Q: The target is a PucR C-terminal helix-turn-helix domain-containing protein from Streptomyces, possibly just one domain of it: MATQPLLLQSEPARSAPADRSAPVRPLLPGFVALAACAGPVAPTRSWAVLGVQAMGYTDHALTRVIGRFCGRGTMVRLNGGRGHVLAPAGDRQQALRLAHRMRTEFGDAVWISVTWRPYAELAGGVREAEDVLRVVCALGRQPGVHQLDDVAVELAVASNLEVSRRLAALIEPVVKRPELLRTLEALIAADGNRARAAADLIIHRSTIDYRLGRIEALTGHSPVRVRGLQTLCTALAAHALTRPRSASPSEA

The starting binder is a nanobody: QVQLVESGGGSVQAGGSLRLSCAASGTNGIIFGMGWFRQAPGKEREGVAALALRSGDTYYADSVKGRFTVSLDNAKNTVYLQMNSLKPEDTALYYCAAAQENSDDYLKPENYDYWGQGTQVTVSA

The predicted pose of the binder on its target:
């Protein structure tokens, strides 16, 4: 009982003790102060802006974890195990430390996006953190801390439906051919090193060269050139976004 | 936030046609699906037609399959619902919705995050 009720305030708009200004309520609806992190609020120049998606957590559990390490002025907006955290932070490193601390407290059950923004840009920061989180999850990336730079290309593609659909179509002939798809994936995992990719696949160098030539013939892009491999990587990401869950065997 | 505005509703005789439009605007987030839903008075909102934006796949309720067509105009950020061979049973308030998560069922309202205010369709016998 006593360990639960004070982790999430439900009075964001009307909590007006004398002498205090509301923190971020006027700019960003739905954020509430955590009781464990409450205190006098003044306009803070800059903020950590985090997106959070926690597998298997209720909003109460998520709030409880955040409350164990939140700083003064921390605000949250949570719904269904997903949401945002706003916390004052004097610089980008402080924002990153908060994100990594949150990762440590949740373990491998959480995806976190993080950015750092001045007060005037908080709405844009929330949008950025949300977009990064949604792309990371849609691509099936590992739990952990993610930033815009980690998925900038993928996010740019995802934000443009025409380009995304064109790139997904570009790679479709390769995706339909499992040996070619595995070969391209192995090359990407080997950072473009053909010898390592061939070893990982347990195939001869001539076999991988033949398959890479087929990929180039089918797509018009060479996987052994930097620009070609970049295009193919991006196309695989765009294609991953097309998959309805019914096409994958019970994968969430 | 994504804002959705429907238009094109109205009254038509049975057997007639209407085309609904849904214009999407605002700060673009990552959107995976757009759908059309309807609600008759006293009934629950039900899925009518939807588009998986990333694949281009379309989905239809059995009651409208073959009569309704959903489509997207990327250049205008607009989703259309072409409704042909309308029946009095199609009378309802029609809503456009957008989903921020990929889904295995784009006809379920609970999978959608943004909603328009609705446009009335009335089909006279």
């Amino acid at each position: 009982m006593a360990t639960q009720p004070l982790l999430l305030q439900s009075e964001p708009a009307r909590s007006a003790p004398a002498d205090r200004s509301a923190p971020v309520r006027p700019l960003l609806p739905g954020f509430v102060a955590l009781a464990a992190c409450a205190g006098p609020v003044a306009p803070t120049r800059s903020w950590a802006v985090l997106g959070v998606q926690a597998m298997g957590y209720t909003d109460h559990a998520l709030t409880r974890v955040i409350g164990r390490f939140c700083g003064r002025g921390t605000m949250v907006r949570l719904n269904g195990g997903r949401g945002h955290v706003l916390a004052p932070a004097g610089d980008r490193q402080q924002a990153l430390r908060l994100a990594h601390r949150m990762r440590t407290e949740f373990g491998d059950a959480v995806w976190i996006s993080v950015t750092w923004r001045p007060y005037a840009e908080l709405a844009g920061g929330v949008r950025e953190a949300e977009d990064v989180l949604r792309v990371v999850c849609a691509l099936g990336r590992q739990p952990g801390v993610h930033q815009l730079d980690d998925v900038a290309v993928e996010l740019a593609v995802a934000s443009n439906l025409e380009v995304s659909r064109r790139l997904a179509a570009l790679i479709e002939p390769v995706v339909k051919r499992p040996e070619l798809l595995r070969t391209l994936e192995a090359l990407i995992a080997a950072d473009g090193n053909r010898a390592r990719a061939a070893a990982d696949l347990i195939i001869h160098r001539s076999t991988i060269d033949y398959r890479l030539g087929r990929i180039e013939a089918l797509t018009g892009h060479s996987p052994v050139r930097v620009r070609g491999l970049q295009t193919l990587c991006t196309a695989l990401a765009a294609h991953a976004l097309t998959r309805p869950r019914s096409a994958s065997p019970s994968e969430a | 936030q994504v804002q959705l505005v429907e238009s094109g509703g109205g009254s038509v005789q049975a057997g007639g046609s209407l085309r609904l439009s849904c214009a999407a605007s605002g700060t673009n987030g990552i959107i995976f699906g757009m759908g059309w839903f309807r609600q008759a008075p006293g009934k629950e909102r039900e899925g009518v037609a939807a588009l998986a934006l990333r694949s281009g796949d379309t989905y239809y309720a059995d009651s409208v399959k073959g009569r309704f067509t959903v489509s997207l105009d990327n250049a205008k950020n607009t989703v259309y619902l072409q409704m042909n061979s309308l029946k009095p049973e199609d009378t309802a308030l029609y809503y456009c919705a957008a989903a921020q998560e990929n889904s295995d069922d784009y006809l379920k309202p609970e999978n959608y995050d943004y909603w328009g205010q609705g446009t009335q369709v009335t089909v006279s016998a």

Where do they meet?

A: The nanobody's CDR1 and CDR2 rest on target helices, around Asp131, Ala158, Leu161 and Leu241. CDR3 reaches the target's Arg82, Arg134 and the loop beginning at Arg243. Numbering is sequential along each chain, with no antibody scheme. Every structure and outcome here is computed, and none is measured.

Q: What does S103Y do in CDR3?

A: Ser103 only grazes the target's Pro244. The design outperforms the start in silico and becomes the working design. The pose shifts: Tyr103 lies against the target's Ser246, Ala247 and Ser248, while the binder's Asn102 gains backbone hydrogen bonds to Arg245 and Ser246. A larger side chain may help CDR3 settle along this loop.

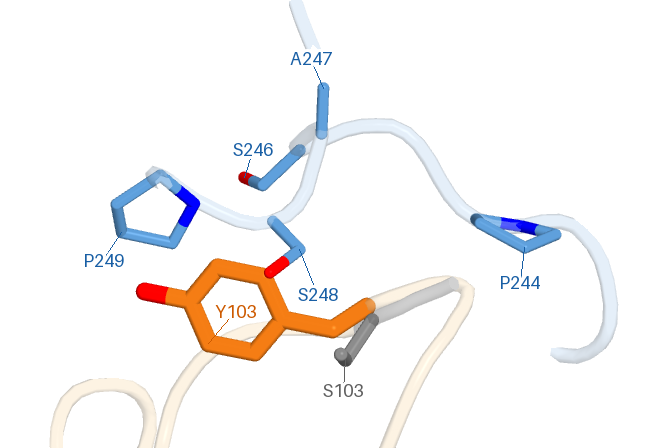
S103Y near target Pro244 and Ser246 to Pro249, with the old side chain gray, the new one orange and target residues blue. The close-ups each come from a single predicted structure, whose polar contacts are dashed; the text follows the consensus of the predictions, so the two can differ.

Q: And L53F, in CDR2?

A: Leu53 rests on the target's Leu161. With phenylalanine, the design underperforms badly in silico, and no reliable pose emerges. A rigid ring may not fit where leucine does.

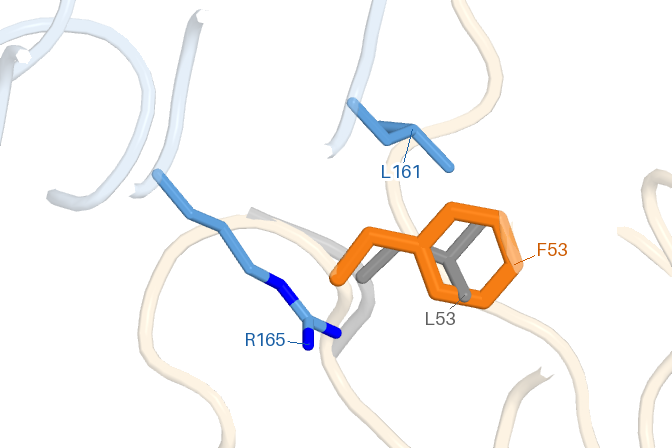
L53F laid onto the earlier pose, beside target Leu161 and Arg165.

Q: What about N102T?

A: Asn102 hydrogen-bonds to the target backbone at Leu241 and Arg243, touches Pro244, and pairs its own backbone with Arg245 and Ser246. This design underperforms by a wide margin in silico, with its placement uncertain. Threonine is shorter and lacks the amide, so it probably cannot reproduce the side-chain bonds.

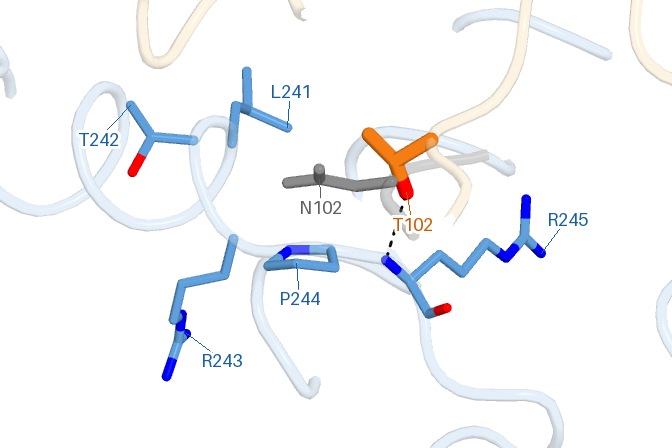
N102T with target residues Leu241 to Arg245.

Q: How does R54Y+Q100R+D104Y fare?

A: Arg54 bonds to the backbone of the target's Ala158 and contacts Leu161, Leu241 and Thr242. Gln100 skims the target's Arg82, Glu130 and Arg134, and Asp104 rests on its Pro244. The combination heavily underperforms in silico. Without a dependable pose, no single replacement can be blamed.

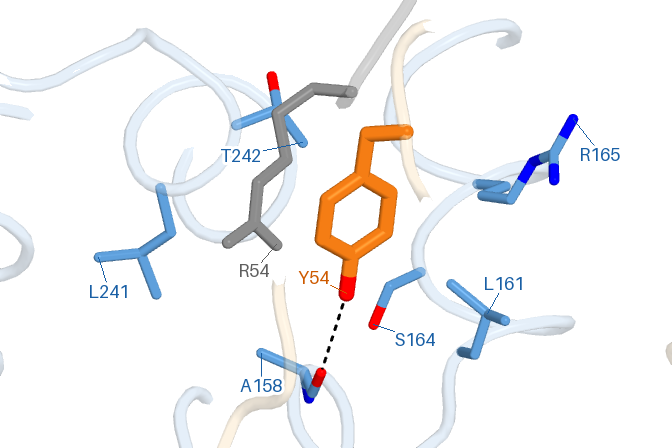
R54Y among target Ala158, Leu161, Leu241 and Thr242.

Q: And D104Y alone?

A: Asp104 again starts against the target's Pro244. In silico, the design falls far short of the working design and has no clear pose. Tyrosine here is enough to upset this version of the binder, though the contacts do not show why.

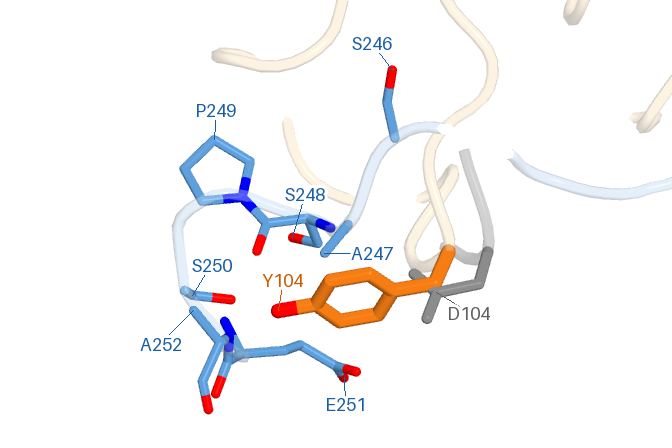
D104Y laid onto the earlier pose, near target residues Ser246 to Ala252.

Q: What happens with N102Q?

A: Asn102 holds the target backbone at Leu241 and Arg243. Glutamine underperforms sharply in silico, leaving the complex unresolved. It keeps the amide but adds a carbon, so, taken with threonine, this suggests that both the group and its reach matter.

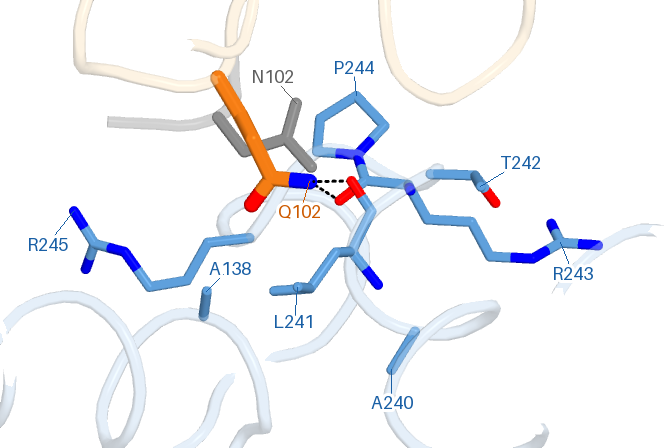
N102Q with target Ala138 and Ala240 to Arg245.

Q: What comes of R54Y+Q100R+E101D?

A: Arg54 sits among the target's Ala158, Leu161, Leu241 and Thr242, and Gln100 makes only glancing contact. Glu101 forms salt bridges with the target's Arg82 and Arg134 and bonds to its Ser246. This design outperforms in silico, and all three replacements enter the working design.

Tyr54 keeps the arginine's contacts and adds the target's Ser164. Arg100 forms salt bridges with the target's Glu130 and Asp131, while Asp101 retains both arginine partners. Matching neighboring acidic and basic patches plausibly helps, but this comparison cannot divide the credit.

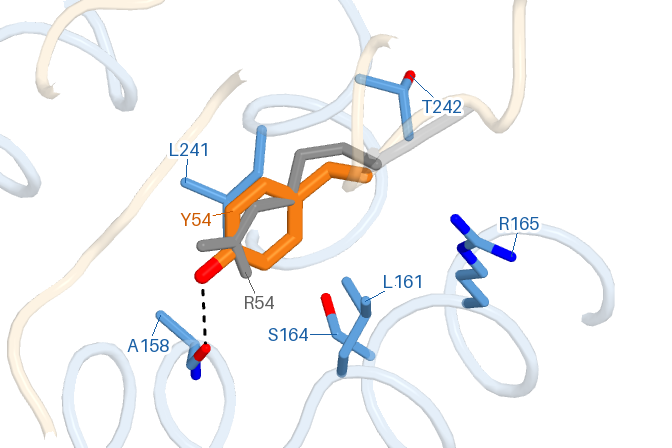
R54Y beside target Ala158, Leu161, Ser164, Leu241 and Thr242.

Q: Does L51D change anything?

A: Leu51 just brushes the target's Arg165. The design holds level in silico and is not kept. Asp51 forms a salt bridge with Arg165, but the binder's Asn102 loses its backbone bond to the target's Ser246. The new charge pair may barely repay the cost of shedding water.

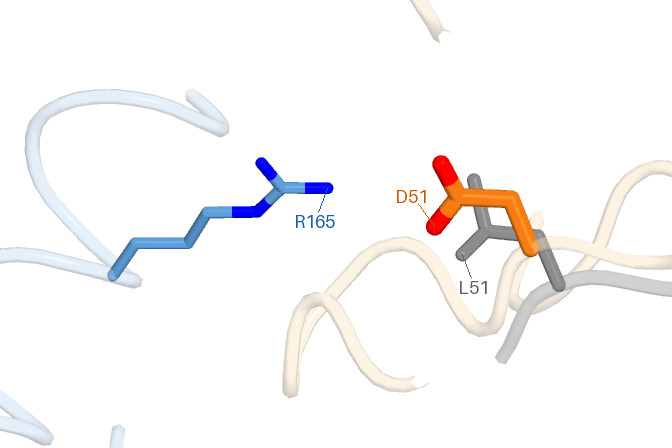
L51D beside target Arg165.

Q: What about L53Q?

A: Leu53 contacts the target's Leu161, and its backbone now bonds to Arg165. The design underperforms severely in silico, with no trustworthy pose. Glutamine is close in size, but its polar tip is probably a poor partner for a leucine.

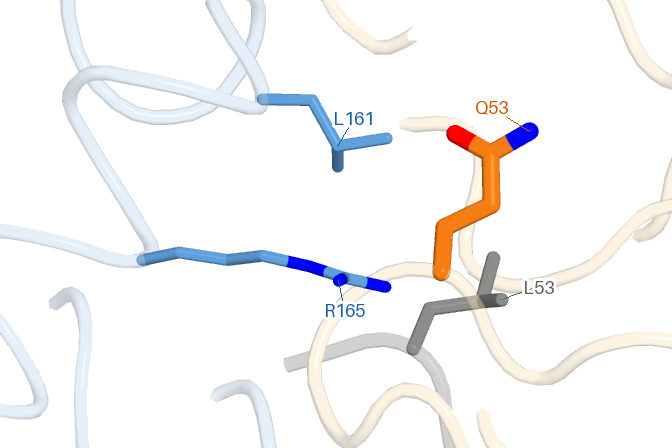
L53Q beside target Leu161 and Arg165.

Q: And L53W?

A: This replaces the same leucine against the target's Leu161. Tryptophan also greatly underperforms in silico, and the binder finds no definite position. As with phenylalanine, being hydrophobic seems insufficient when the side chain is a bulky ring.

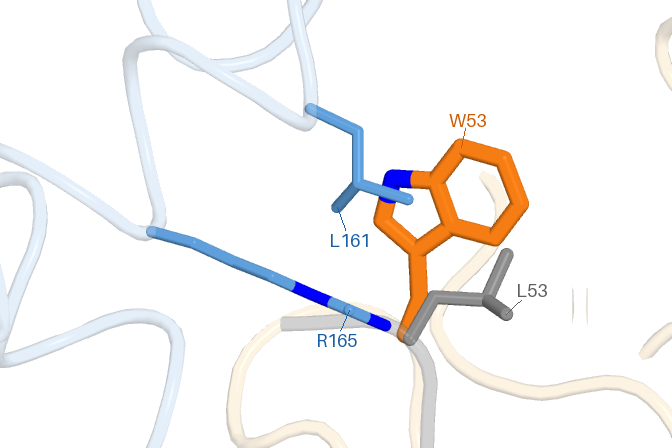
L53W laid onto the earlier pose, beside target Leu161 and Arg165.

Q: How does L51S+S55Y+R100E do?

A: Leu51 lightly touches the target's Arg165, Ser55 rests on its Thr242, and Arg100 pairs with its Glu130 and Asp131. In silico the design underperforms drastically, without a credible pose. Glu100 would face two acids, making repulsion a likely contributor, though the other replacements may share the blame.

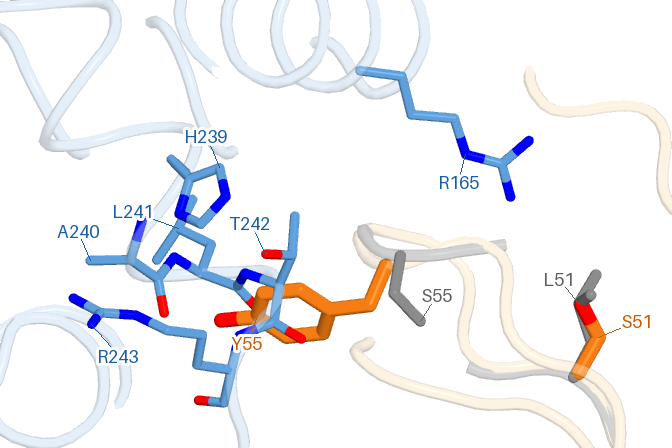
S55Y and L51S laid onto the earlier pose, near target Arg165 and His239 to Arg243.

Q: What does L53M give?

A: Leu53 has its contacts with the target's Leu161 and Arg165. The design performs about equally in silico, so leucine stays. Met53 preserves both contacts, although CDR3 loses some hold on the target's Ser246. A nonpolar side chain without a ring seems to be what fits.

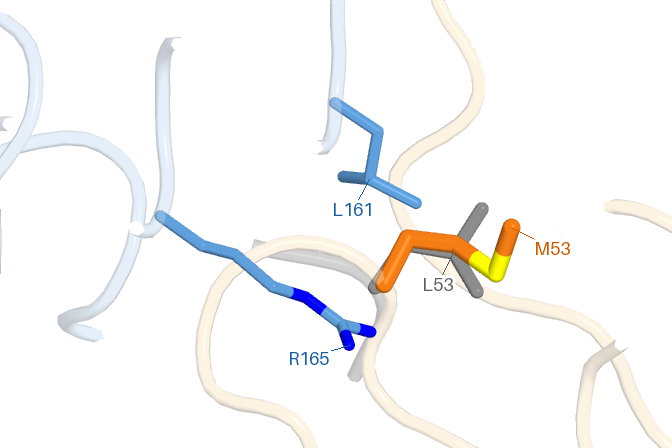
L53M beside target Leu161 and Arg165.

Q: And Y103F?

A: Tyr103 lies along the target's Ser246 to Ser248. Removing its hydroxyl makes little difference in silico, and tyrosine stays. Phe103 gives up those contacts and only grazes the target's Pro244, so neither the hydroxyl nor that exact packing appears essential in this design.

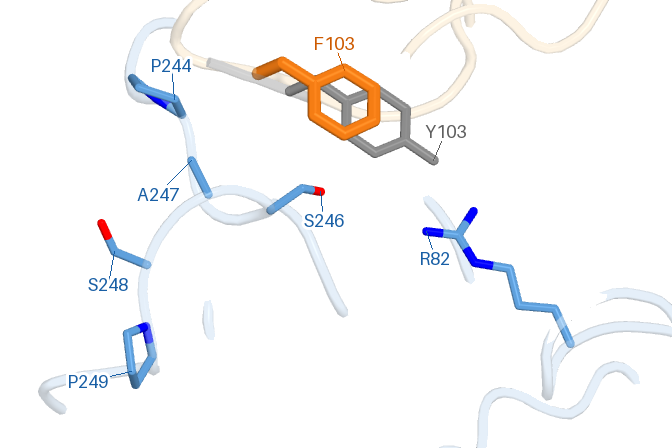
Y103F near target Arg82, Pro244 and Ser246 to Pro249.

Q: What does D104Y do in the present working design?

A: Asp104 still rests on the target's Pro244. This time the design outperforms in silico, and the replacement is kept. Tyr104 spreads over the target's Pro244, Arg245 and Ser246, with a backbone bond to Ser246. The binder's Lys108 gains a salt bridge to the target's Glu251, though its Asp105 also comes near that acid.

Broader coverage of the loop probably helps, but context matters. This design differs from the poorly performing R54Y+Q100R+D104Y design only by E101D, so the shorter acid makes the difference in that setting. Perhaps it alters how CDR3 sits.

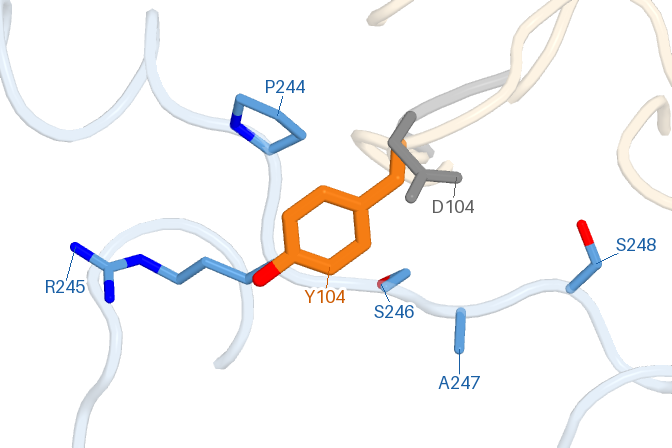
D104Y along target residues Pro244 to Ser248.

Q: What about L53M+Y104W+E110F?

A: Leu53 contacts the target's Leu161, Tyr104 covers its Pro244 to Ser246, and Glu110 touches its Pro249 and bonds to Ser250. The design underperforms in silico and is set aside. Met53 keeps leucine's contacts, Trp104 moves its backbone bond to the target's Arg245, and Phe110 meets its Glu251, losing the Ser250 bond. The binder's Arg100 also loses its bridge to the target's Glu130. Since L53M alone was neutral earlier, the CDR3 replacements are likelier causes.

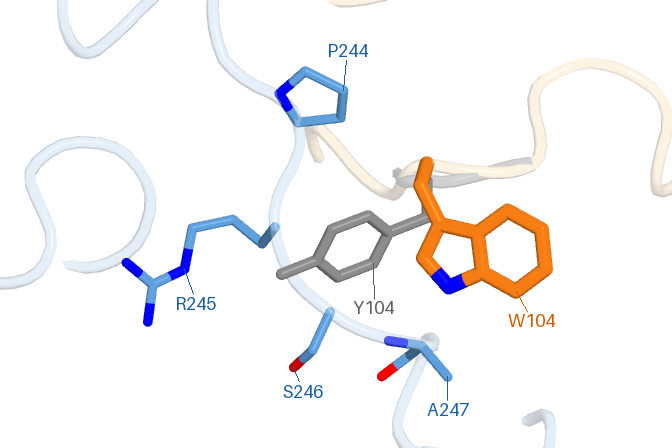
Y104W along target residues Pro244 to Ala247.

Q: And Y54R+N102T+D105E?

A: Tyr54 sits between the target's Ala158 and Leu241, Asn102 grips the target backbone, and Asp105 lies near the like-charged Glu251 of the target. The design underperforms steeply in silico and yields no convincing pose. N102T is the main suspect, having done similar damage alone, but it is not isolated here.

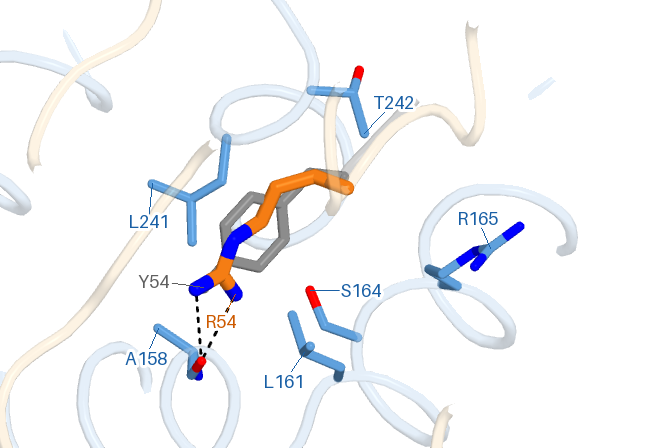
Y54R among target Ala158, Leu161, Ser164, Leu241 and Thr242.

Q: Which design is best overall?

A: The one carrying R54Y+Q100R+E101D+S103Y+D104Y. It far outperforms the start in silico, and its interface is predicted with confidence: QVQLVESGGGSVQAGGSLRLSCAASGTNGIIFGMGWFRQAPGKEREGVAALALYSGDTYYADSVKGRFTVSLDNAKNTVYLQMNSLKPEDTALYYCAAARDNYYDYLKPENYDYWGQGTQVTVSA

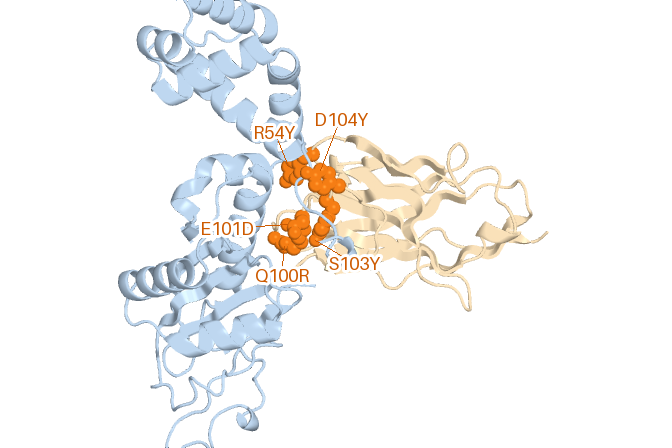
The final complex, with the target pale blue, the binder pale orange and side chains that differ from the start as orange spheres.

Q: What does this target want from a binder?

A: On the helices, the predictions favor nonpolar contact: leucine or methionine at binder position 53 against the target's Leu161, with Tyr54 alongside. The binder's Ile30 and Phe32 also pack on the helices, though neither is varied. For the charged patch, the favored pairing is Arg100 facing the target's Glu130 and Asp131, and Asp101 facing its Arg82 and Arg134. Along the target loop, they favor Asn102 bonding to the backbone, an aromatic residue at 103, and Tyr104 when Asp101 and its companion replacements are present.

They disfavor rings or glutamine at 53, threonine or glutamine at 102, and probably an acid at 100. They also caution that an extra salt bridge need not improve a design, and that a replacement's value can reverse when its neighbors change.